The target was peptide methionine sulfoxide reductase MsrB: MAQTPRKVQLSDEEWRRRLSPEEYRVAREGGTEPAFTGRYWDHKEEGVYRCVCCGTPLFSSETKYDSGTGWPSFWAPIEEANVAYREDRSLLMRRTEVLCAACDAHLGHVFDDGPPPTGRRYCMNSAALRFSPGPPPG

The starting antibody Fv had these variable domains: VH: EVQLQQSGAELVKPGASVKLSCKASGYSLTNSLIHWVKQRPGRGLEWIGRIAFGNGSTKYNEKFKSKATLTVDKPSSTAYMQLSSLTSEDSAVYYCARLVGSEDGTYFYWGQGTTLTVSS VL: QAVVTQESALTTSPGETVTLTCRSSTGAVTAGSGANWVQEKPDHLFTGLIGGTSNRIPGVPARFSGSLIGNKAALTITGAQTEDEAIYFCALRYDYLLVFGGGTKLTVL

Co-folded model of the target and the binder:
Amino acid sequence: MAQTPRKVQLSDEEWRRRLSPEEYRVAREGGTEPAFTGRYWDHKEEGVYRCVCCGTPLFSSETKYDSGTGWPSFWAPIEEANVAYREDRSLLMRRTEVLCAACDAHLGHVFDDGPPPTGRRYCMNSAALRFSPGPPPG
Amino acid sequence: EVQLQQSGAELVKPGASVKLSCKASGYSLTNSLIHWVKQRPGRGLEWIGRIAFGNGSTKYNEKFKSKATLTVDKPSSTAYMQLSSLTSEDSAVYYCARLVGSEDGTYFYWGQGTTLTVSS
Amino acid sequence: QAVVTQESALTTSPGETVTLTCRSSTGAVTAGSGANWVQEKPDHLFTGLIGGTSNRIPGVPARFSGSLIGNKAALTITGAQTEDEAIYFCALRYDYLLVFGGGTKLTVL
């Protein structure tokens, strides 16, 4: 990790102007897209998944896998410093929310039922991500 | 509990097409994939393809790509599979299976099957 | 082209524990393979049992459990009952495609 992401703080009104209504509902209001409806749950192209709000690189296609859950899933972030974590008080199970470290966008949740090498499953909303094709920056 | 109802048995002639249906009663399929599976006696199960009910996105087994066409009708909560240019090799029981997405796993709920007989 | 392999037949007795396995021709079965288990009883009655390797479908009896054992997916029936006599299929995901095994005929005597 060469650098910590810059903080990006905008007003709710400015985020609404930059984001589609669904992107805002998910990334700023903490919503969840319906399973199997997003752009990326079955997407296989090589590239980088960036925060839809601020463009911070979050996940590499190299860690993407088919979890079968209906959401895009990754076994690691592209850089640990680019994501942040927060406890989610779901009644049926303890969940750990994953946020963009730069702008606090809600991305999804992380679980411990993922594949090797990490055993982690980052279960993300497509509406919180924007895909950039091509090899990730070095 | 049975949550998918498939259309009744079909007897058709070679060369024809048939459209099989798979309907949910009393619930929405928006968050579901509908998979279609072929079973012939002694041949096990062959996956034909699936359709994402919410946006119509499809994937097919390459073996069935020119044979099967999957569609959905959202207002009626019904998925369809059309089989074209029928031959005796298409005689089988066809199942739809609903894959329900959830953060902690996925579940298949199976229809009762539709028997298709292709006969001269 | 991936092949999913299961035992063709197994025999057990009421009260016994039996384990069915599901192997991939392409390598180890992992959590990412998303193993699913389905039971077929006479007259084409298909009932889902396990999804996502180990998650029991609601309403399925607790004696059915799914796991990874070695490089395979496994369905274990702890305390088999006579009504468990059936054919059991597993399915594995490959690159967003689904492949079924040949099925295991379980006999309970």

The site consisted mostly of MsrB loops, with a few strand residues. The heavy chain met the target's Phe36, Trp41 and Asp42 and reached toward its Trp71, Arg95 and Phe111, while the light chain lay against MsrB Lys44 and the stretch from Lys64 to Gly68. Residues are numbered sequentially along each chain, not by an antibody scheme. All structures and outcomes here were predicted by a model, and none was tested experimentally.

## Heavy-chain Val100 and Ser102

The first variant put phenylalanine in place of heavy-chain Val100 and glycine in place of Ser102, both in CDR-H3. Predicted affinity fell sharply. Val100 had only grazed MsrB Phe36, and Ser102 had brushed the target's Thr69 and Trp71, but the variant could not be placed with confidence. Added bulk or a floppier loop might have been responsible; the pair could not be separated.

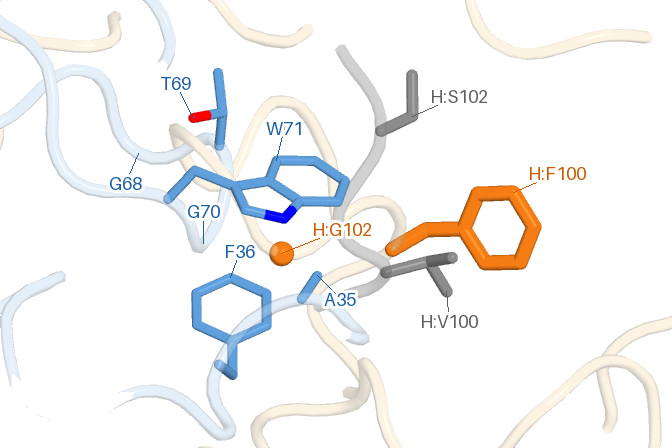
Heavy-chain Phe100 and Gly102 overlaid on the earlier pose near MsrB Phe36, Thr69 and Trp71, with old side chains gray, new ones orange and target residues blue. Throughout, dashed lines are the polar contacts of just the one model drawn; the discussion ignores those that don't recur across predictions.

## Heavy-chain Ser32

With phenylalanine in place of heavy-chain Ser32, in CDR-H1, the variant underperformed the start in silico. The ring made no more contact with MsrB Phe36 than the serine had. Heavy-chain Ala52 and light-chain Ala31 gained packing, but heavy-chain Arg50 and light-chain Arg93 lost their salt bridges and heavy-chain Thr106 left MsrB Gly68. The bulk seemed to shift the interface without filling a useful space.

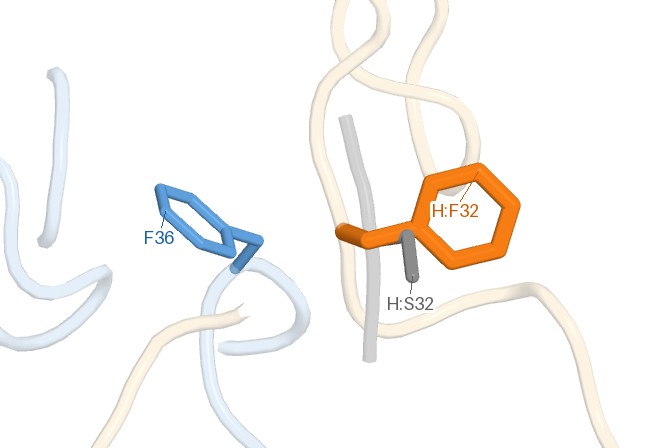
Phenylalanine in place of heavy-chain Ser32, beside MsrB Phe36.

## Light-chain Tyr96

Valine in place of light-chain Tyr96, in CDR-L3, left predicted affinity about the same. The tyrosine had packed against MsrB Asp42, Lys44 and Asp66 and hydrogen-bonded to Lys64, whereas valine hardly reached the target. Heavy-chain Arg50 also lost its salt bridge. New contacts may have compensated, including a hydrogen bond from heavy-chain Ser57 to MsrB Asp42. The starting design remained the best so far.

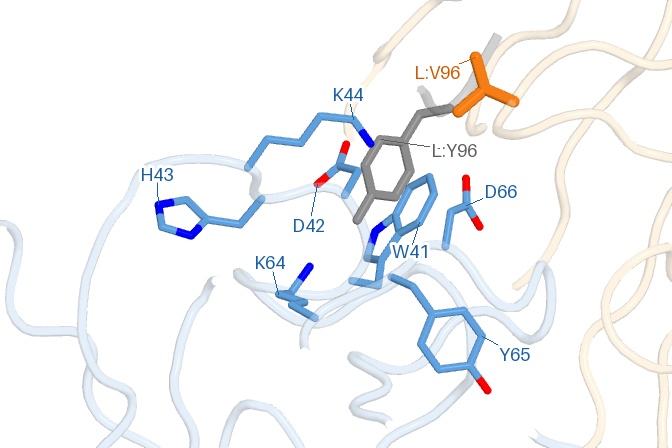
Valine in place of light-chain Tyr96, near MsrB Asp42, Lys44, Lys64 and Asp66.

## Heavy-chain Leu33

Isoleucine in place of heavy-chain Leu33 made the antibody far less likely to bind, by the model. This CDR-H1 leucine had rested against MsrB Phe36 and Trp41, and the variant had no reliable pose. Isoleucine is just as hydrophobic but branches closer to the backbone, so the two rings probably required a particular shape.

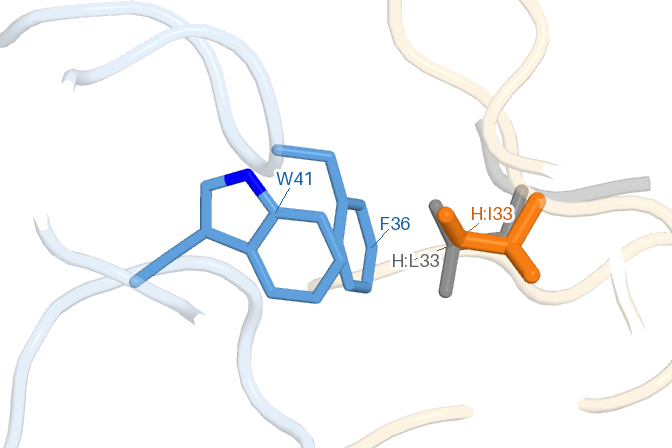
Isoleucine in place of heavy-chain Leu33, with MsrB Phe36 and Trp41.

## Heavy-chain Arg50

Next came glycine in place of heavy-chain Arg50, in CDR-H2, and predicted affinity dropped steeply. The arginine had formed a salt bridge with MsrB Asp42; without it, the model found no convincing complex. Since the Val96 variant had lost that bridge harmlessly, the missing bulk or a looser backbone may also have mattered.

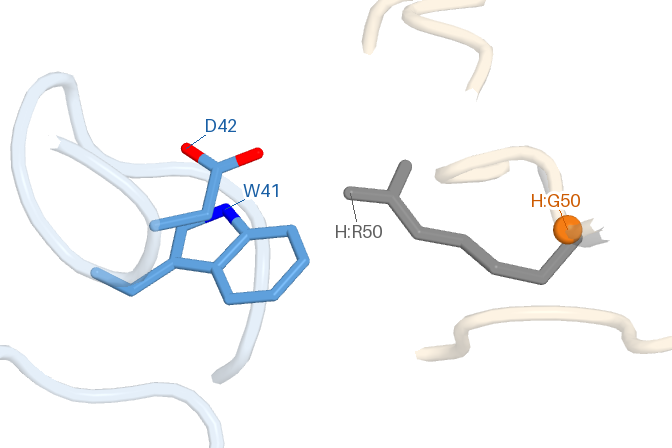
Glycine in place of heavy-chain Arg50, overlaid on the earlier pose beside MsrB Trp41 and Asp42.

## Heavy-chain Ser57

A variant with arginine in place of heavy-chain Ser57, also in CDR-H2, outperformed the start in silico. Serine had scarcely reached MsrB Asp42. The long, positive arginine formed a salt bridge with it and hydrogen-bonded to the target's Gly38 backbone, which plausibly explained the gain. Light-chain Tyr96 also added a backbone hydrogen bond to MsrB Asp66. This became the best design so far.

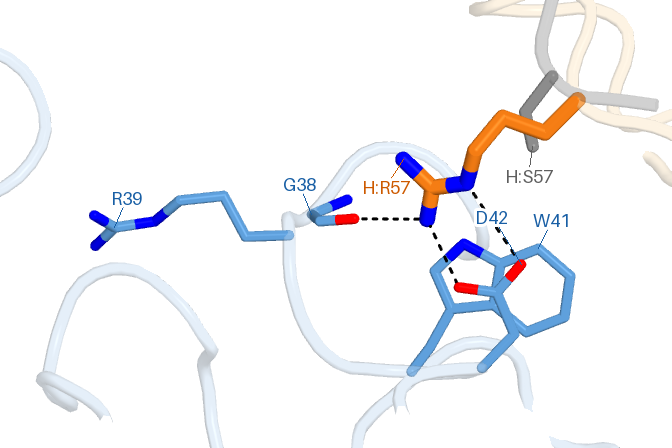
Arginine in place of heavy-chain Ser57, near MsrB Gly38 and Asp42.

## Light-chain Asp95

Asparagine in place of light-chain Asp95, in CDR-L3, made no real difference to predicted affinity. The salt bridge with MsrB Lys44 gave way to simple packing against that lysine, suggesting that the charge pair contributed little. Asp95 was retained.

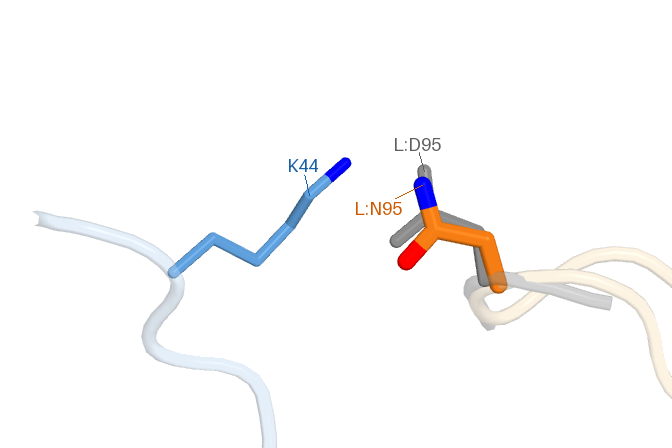
Asparagine in place of light-chain Asp95, beside MsrB Lys44.

## Heavy-chain Ala52

With valine in place of heavy-chain Ala52, in CDR-H2, the antibody was about as likely to bind as before, by the model. Alanine had skimmed MsrB Phe36 and Trp41, and valine packed against Trp41. However, heavy-chain Arg57 lost its hydrogen bond to the target's Gly38, perhaps cancelling the benefit. The mutation was not kept.

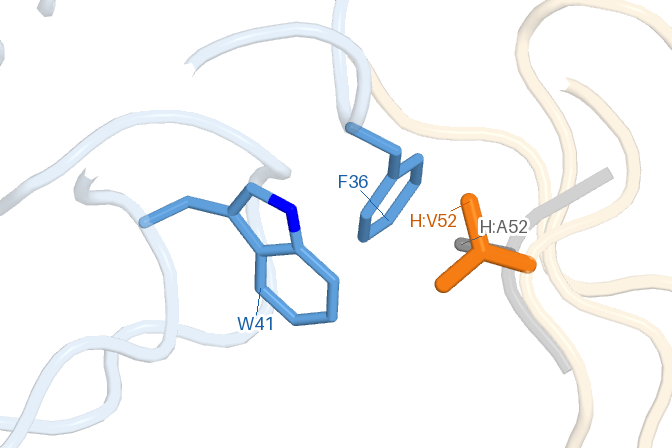
Valine in place of heavy-chain Ala52, with MsrB Phe36 and Trp41.

## Heavy-chain Gly54 and light-chain Thr30

This variant combined valine in place of heavy-chain Gly54 with leucine in place of light-chain Thr30. Predicted affinity rose. In CDR-H2, valine packed against MsrB Thr37, where glycine had made no lasting contact. In CDR-L1, leucine lay on the target's Pro116, as threonine had, offering a more hydrophobic partner to the proline ring. Light-chain Asp95 also gained packing against MsrB Lys44. Either mutation could have driven the improvement, and both entered the best design so far.

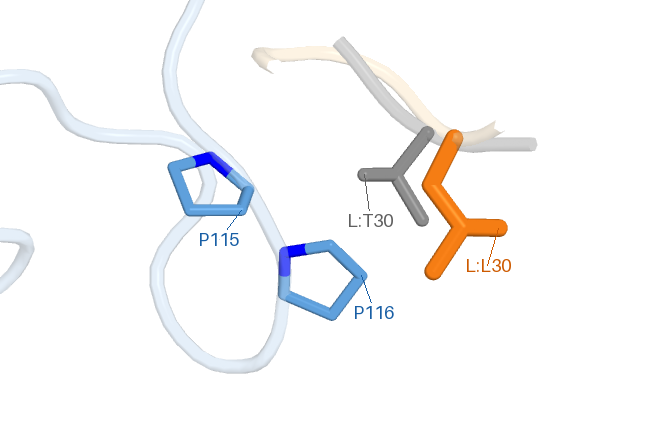
Leucine in place of light-chain Thr30, next to MsrB Pro115 and Pro116.

## Heavy-chain Lys59 and Leu99

Methionine in place of heavy-chain Lys59, together with histidine in place of heavy-chain Leu99, outperformed the best design so far in silico. The CDR-H2 lysine had sat near MsrB Lys44, a like charge, while the neutral methionine made no persistent contact. In CDR-H3, histidine preserved leucine's packing against MsrB Phe36 and added a hydrogen bond to the Gly68 backbone. Heavy-chain Ser102 also formed a backbone-to-backbone hydrogen bond with the target's Thr69. Relieved repulsion, new hydrogen bonds or both could have helped, and the two mutations were carried forward.

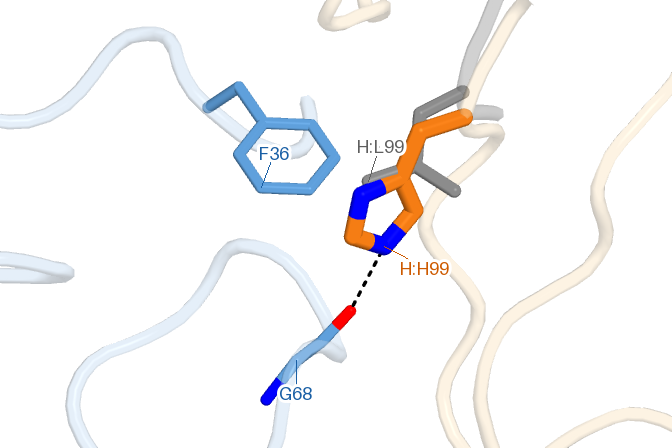
Histidine in place of heavy-chain Leu99, with MsrB Phe36 and Gly68.

## Light-chain Asp95 again

Predicted affinity held steady with glutamate in place of light-chain Asp95. Although still negative, the longer side chain lost both the packing and the salt bridge with MsrB Lys44, only brushing that residue and Asp66. As with asparagine, the bridge appeared dispensable, and the design was left unchanged.

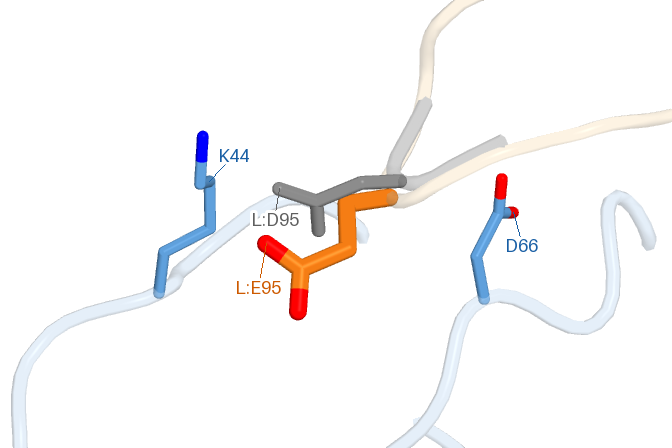
Glutamate in place of light-chain Asp95, near MsrB Lys44 and Asp66.

## Light-chain Arg93

Leucine in place of light-chain Arg93, in CDR-L3, lowered predicted affinity. Arginine had formed a salt bridge with MsrB Asp66, hydrogen-bonded to the backbone of Asp66 and Ser67, and packed against Asp66 and Gly68. Leucine kept only the packing on Asp66. An uncharged hydrocarbon was probably a poor match for this acidic, polar loop.

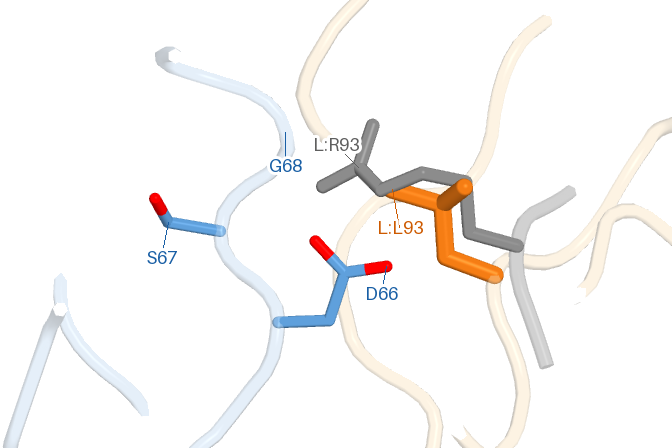
Leucine in place of light-chain Arg93, beside MsrB Asp66, Ser67 and Gly68.

## Heavy-chain Leu33 and light-chain Ala31

A variant carrying methionine in place of heavy-chain Leu33 and tryptophan in place of light-chain Ala31 underperformed by a wide margin in silico. Methionine still packed against MsrB Phe36 and Trp41. In CDR-L1, alanine had lightly touched the target from Asp113 to Pro116, and tryptophan grazed only Asp113 and Gly114. Heavy-chain Asn31 even gained packing on MsrB Ala35. These contacts did not explain so large a fall, and neither mutation was tested alone.

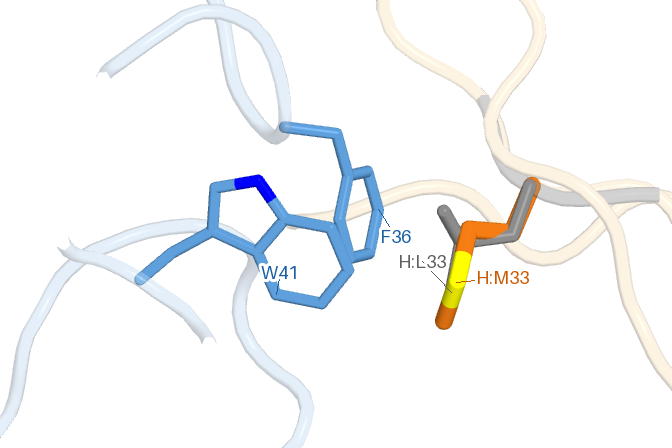
Methionine in place of heavy-chain Leu33, with MsrB Phe36 and Trp41.

## Light-chain Arg93 again

Lysine in place of light-chain Arg93 performed on a par with the best design so far in silico. Like leucine, it packed on MsrB Asp66 without arginine's salt bridge or hydrogen bonds. Heavy-chain Thr106 traded packing on MsrB Gly68 for a hydrogen bond to its backbone, and light-chain Tyr96 lost its backbone bond to Asp66. The contrast with leucine suggested that a positive charge near the aspartate mattered more than the exact bonds. Arg93 stayed.

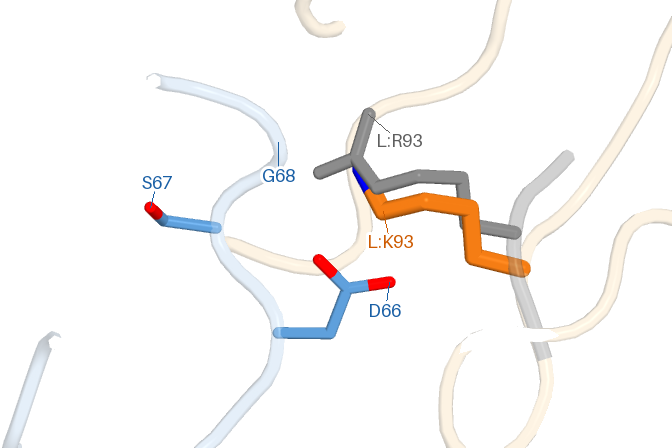
Lysine in place of light-chain Arg93, beside MsrB Asp66, Ser67 and Gly68.

## Heavy-chain Ala52 and light-chain Asp95

Tyrosine in place of heavy-chain Ala52 was paired with glutamine in place of light-chain Asp95. By the model, this variant was much less likely to bind. The tyrosine packed against MsrB Phe36 and Thr37, while heavy-chain Val54 lost its contact with Thr37. Glutamine gave up the packing and salt bridge with MsrB Lys44. Because position 95 had tolerated two other mutations, crowding by tyrosine was the likelier cause, though it was not isolated.

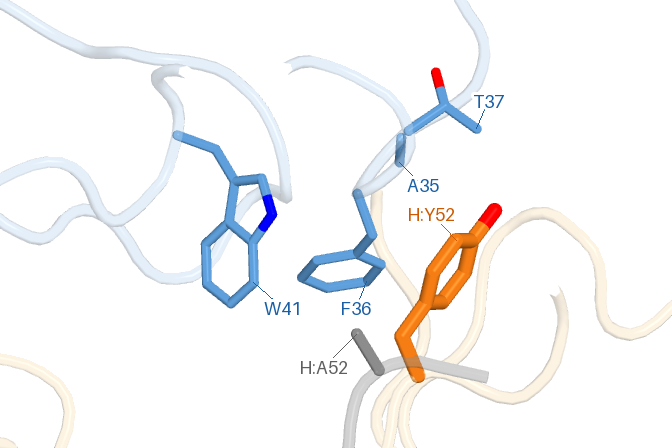
Tyrosine in place of heavy-chain Ala52, near MsrB Phe36, Thr37 and Trp41.

## What the predictions favor

The best design overall carried heavy-chain Val54, Arg57, Met59 and His99 and light-chain Leu30. It far outperformed the start in silico, with a confidently modelled interface.

Its sequences were: VH: EVQLQQSGAELVKPGASVKLSCKASGYSLTNSLIHWVKQRPGRGLEWIGRIAFVNGRTMYNEKFKSKATLTVDKPSSTAYMQLSSLTSEDSAVYYCARHVGSEDGTYFYWGQGTTLTVSS VL: QAVVTQESALTTSPGETVTLTCRSSTGAVLAGSGANWVQEKPDHLFTGLIGGTSNRIPGVPARFSGSLIGNKAALTITGAQTEDEAIYFCALRYDYLLVFGGGTKLTVL

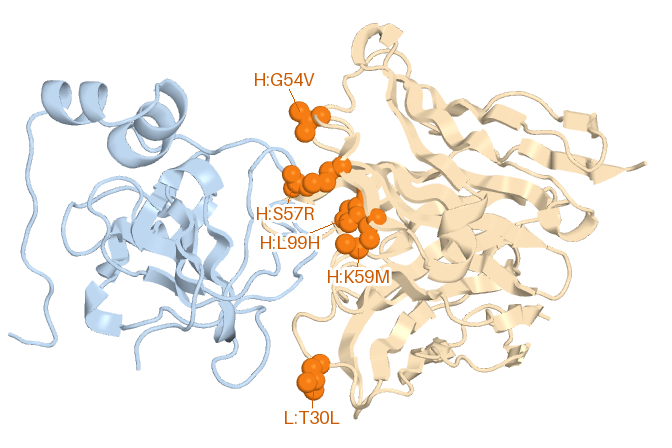
The final complex, with MsrB pale blue, the antibody pale orange and side chains that differ from the start as orange spheres.

The predictions favor leucine at heavy-chain 33 against MsrB Phe36 and Trp41, arginines at heavy-chain 50 and 57 around MsrB Asp42, and a positive side chain at light-chain 93 facing MsrB Asp66. Heavy-chain Glu103, never mutated, also carried the interface, pairing with the target's Arg95 and packing on Trp71 and Phe111.

With less certainty, because they arrived in pairs, the predictions favor hydrophobic side chains at heavy-chain 54 and light-chain 30 for MsrB Thr37 and Pro116, a neutral residue at heavy-chain 59, and a ring that can also hydrogen-bond at heavy-chain 99. Light-chain 95 and 96 tolerated change despite their contacts.

The changes to avoid, by the model, are isoleucine at heavy-chain 33, glycine at heavy-chain 50 and leucine at light-chain 93. Large aromatics at positions that only skimmed the target also look risky: every variant that introduced one underperformed in silico, although only heavy-chain Phe32 was tested alone.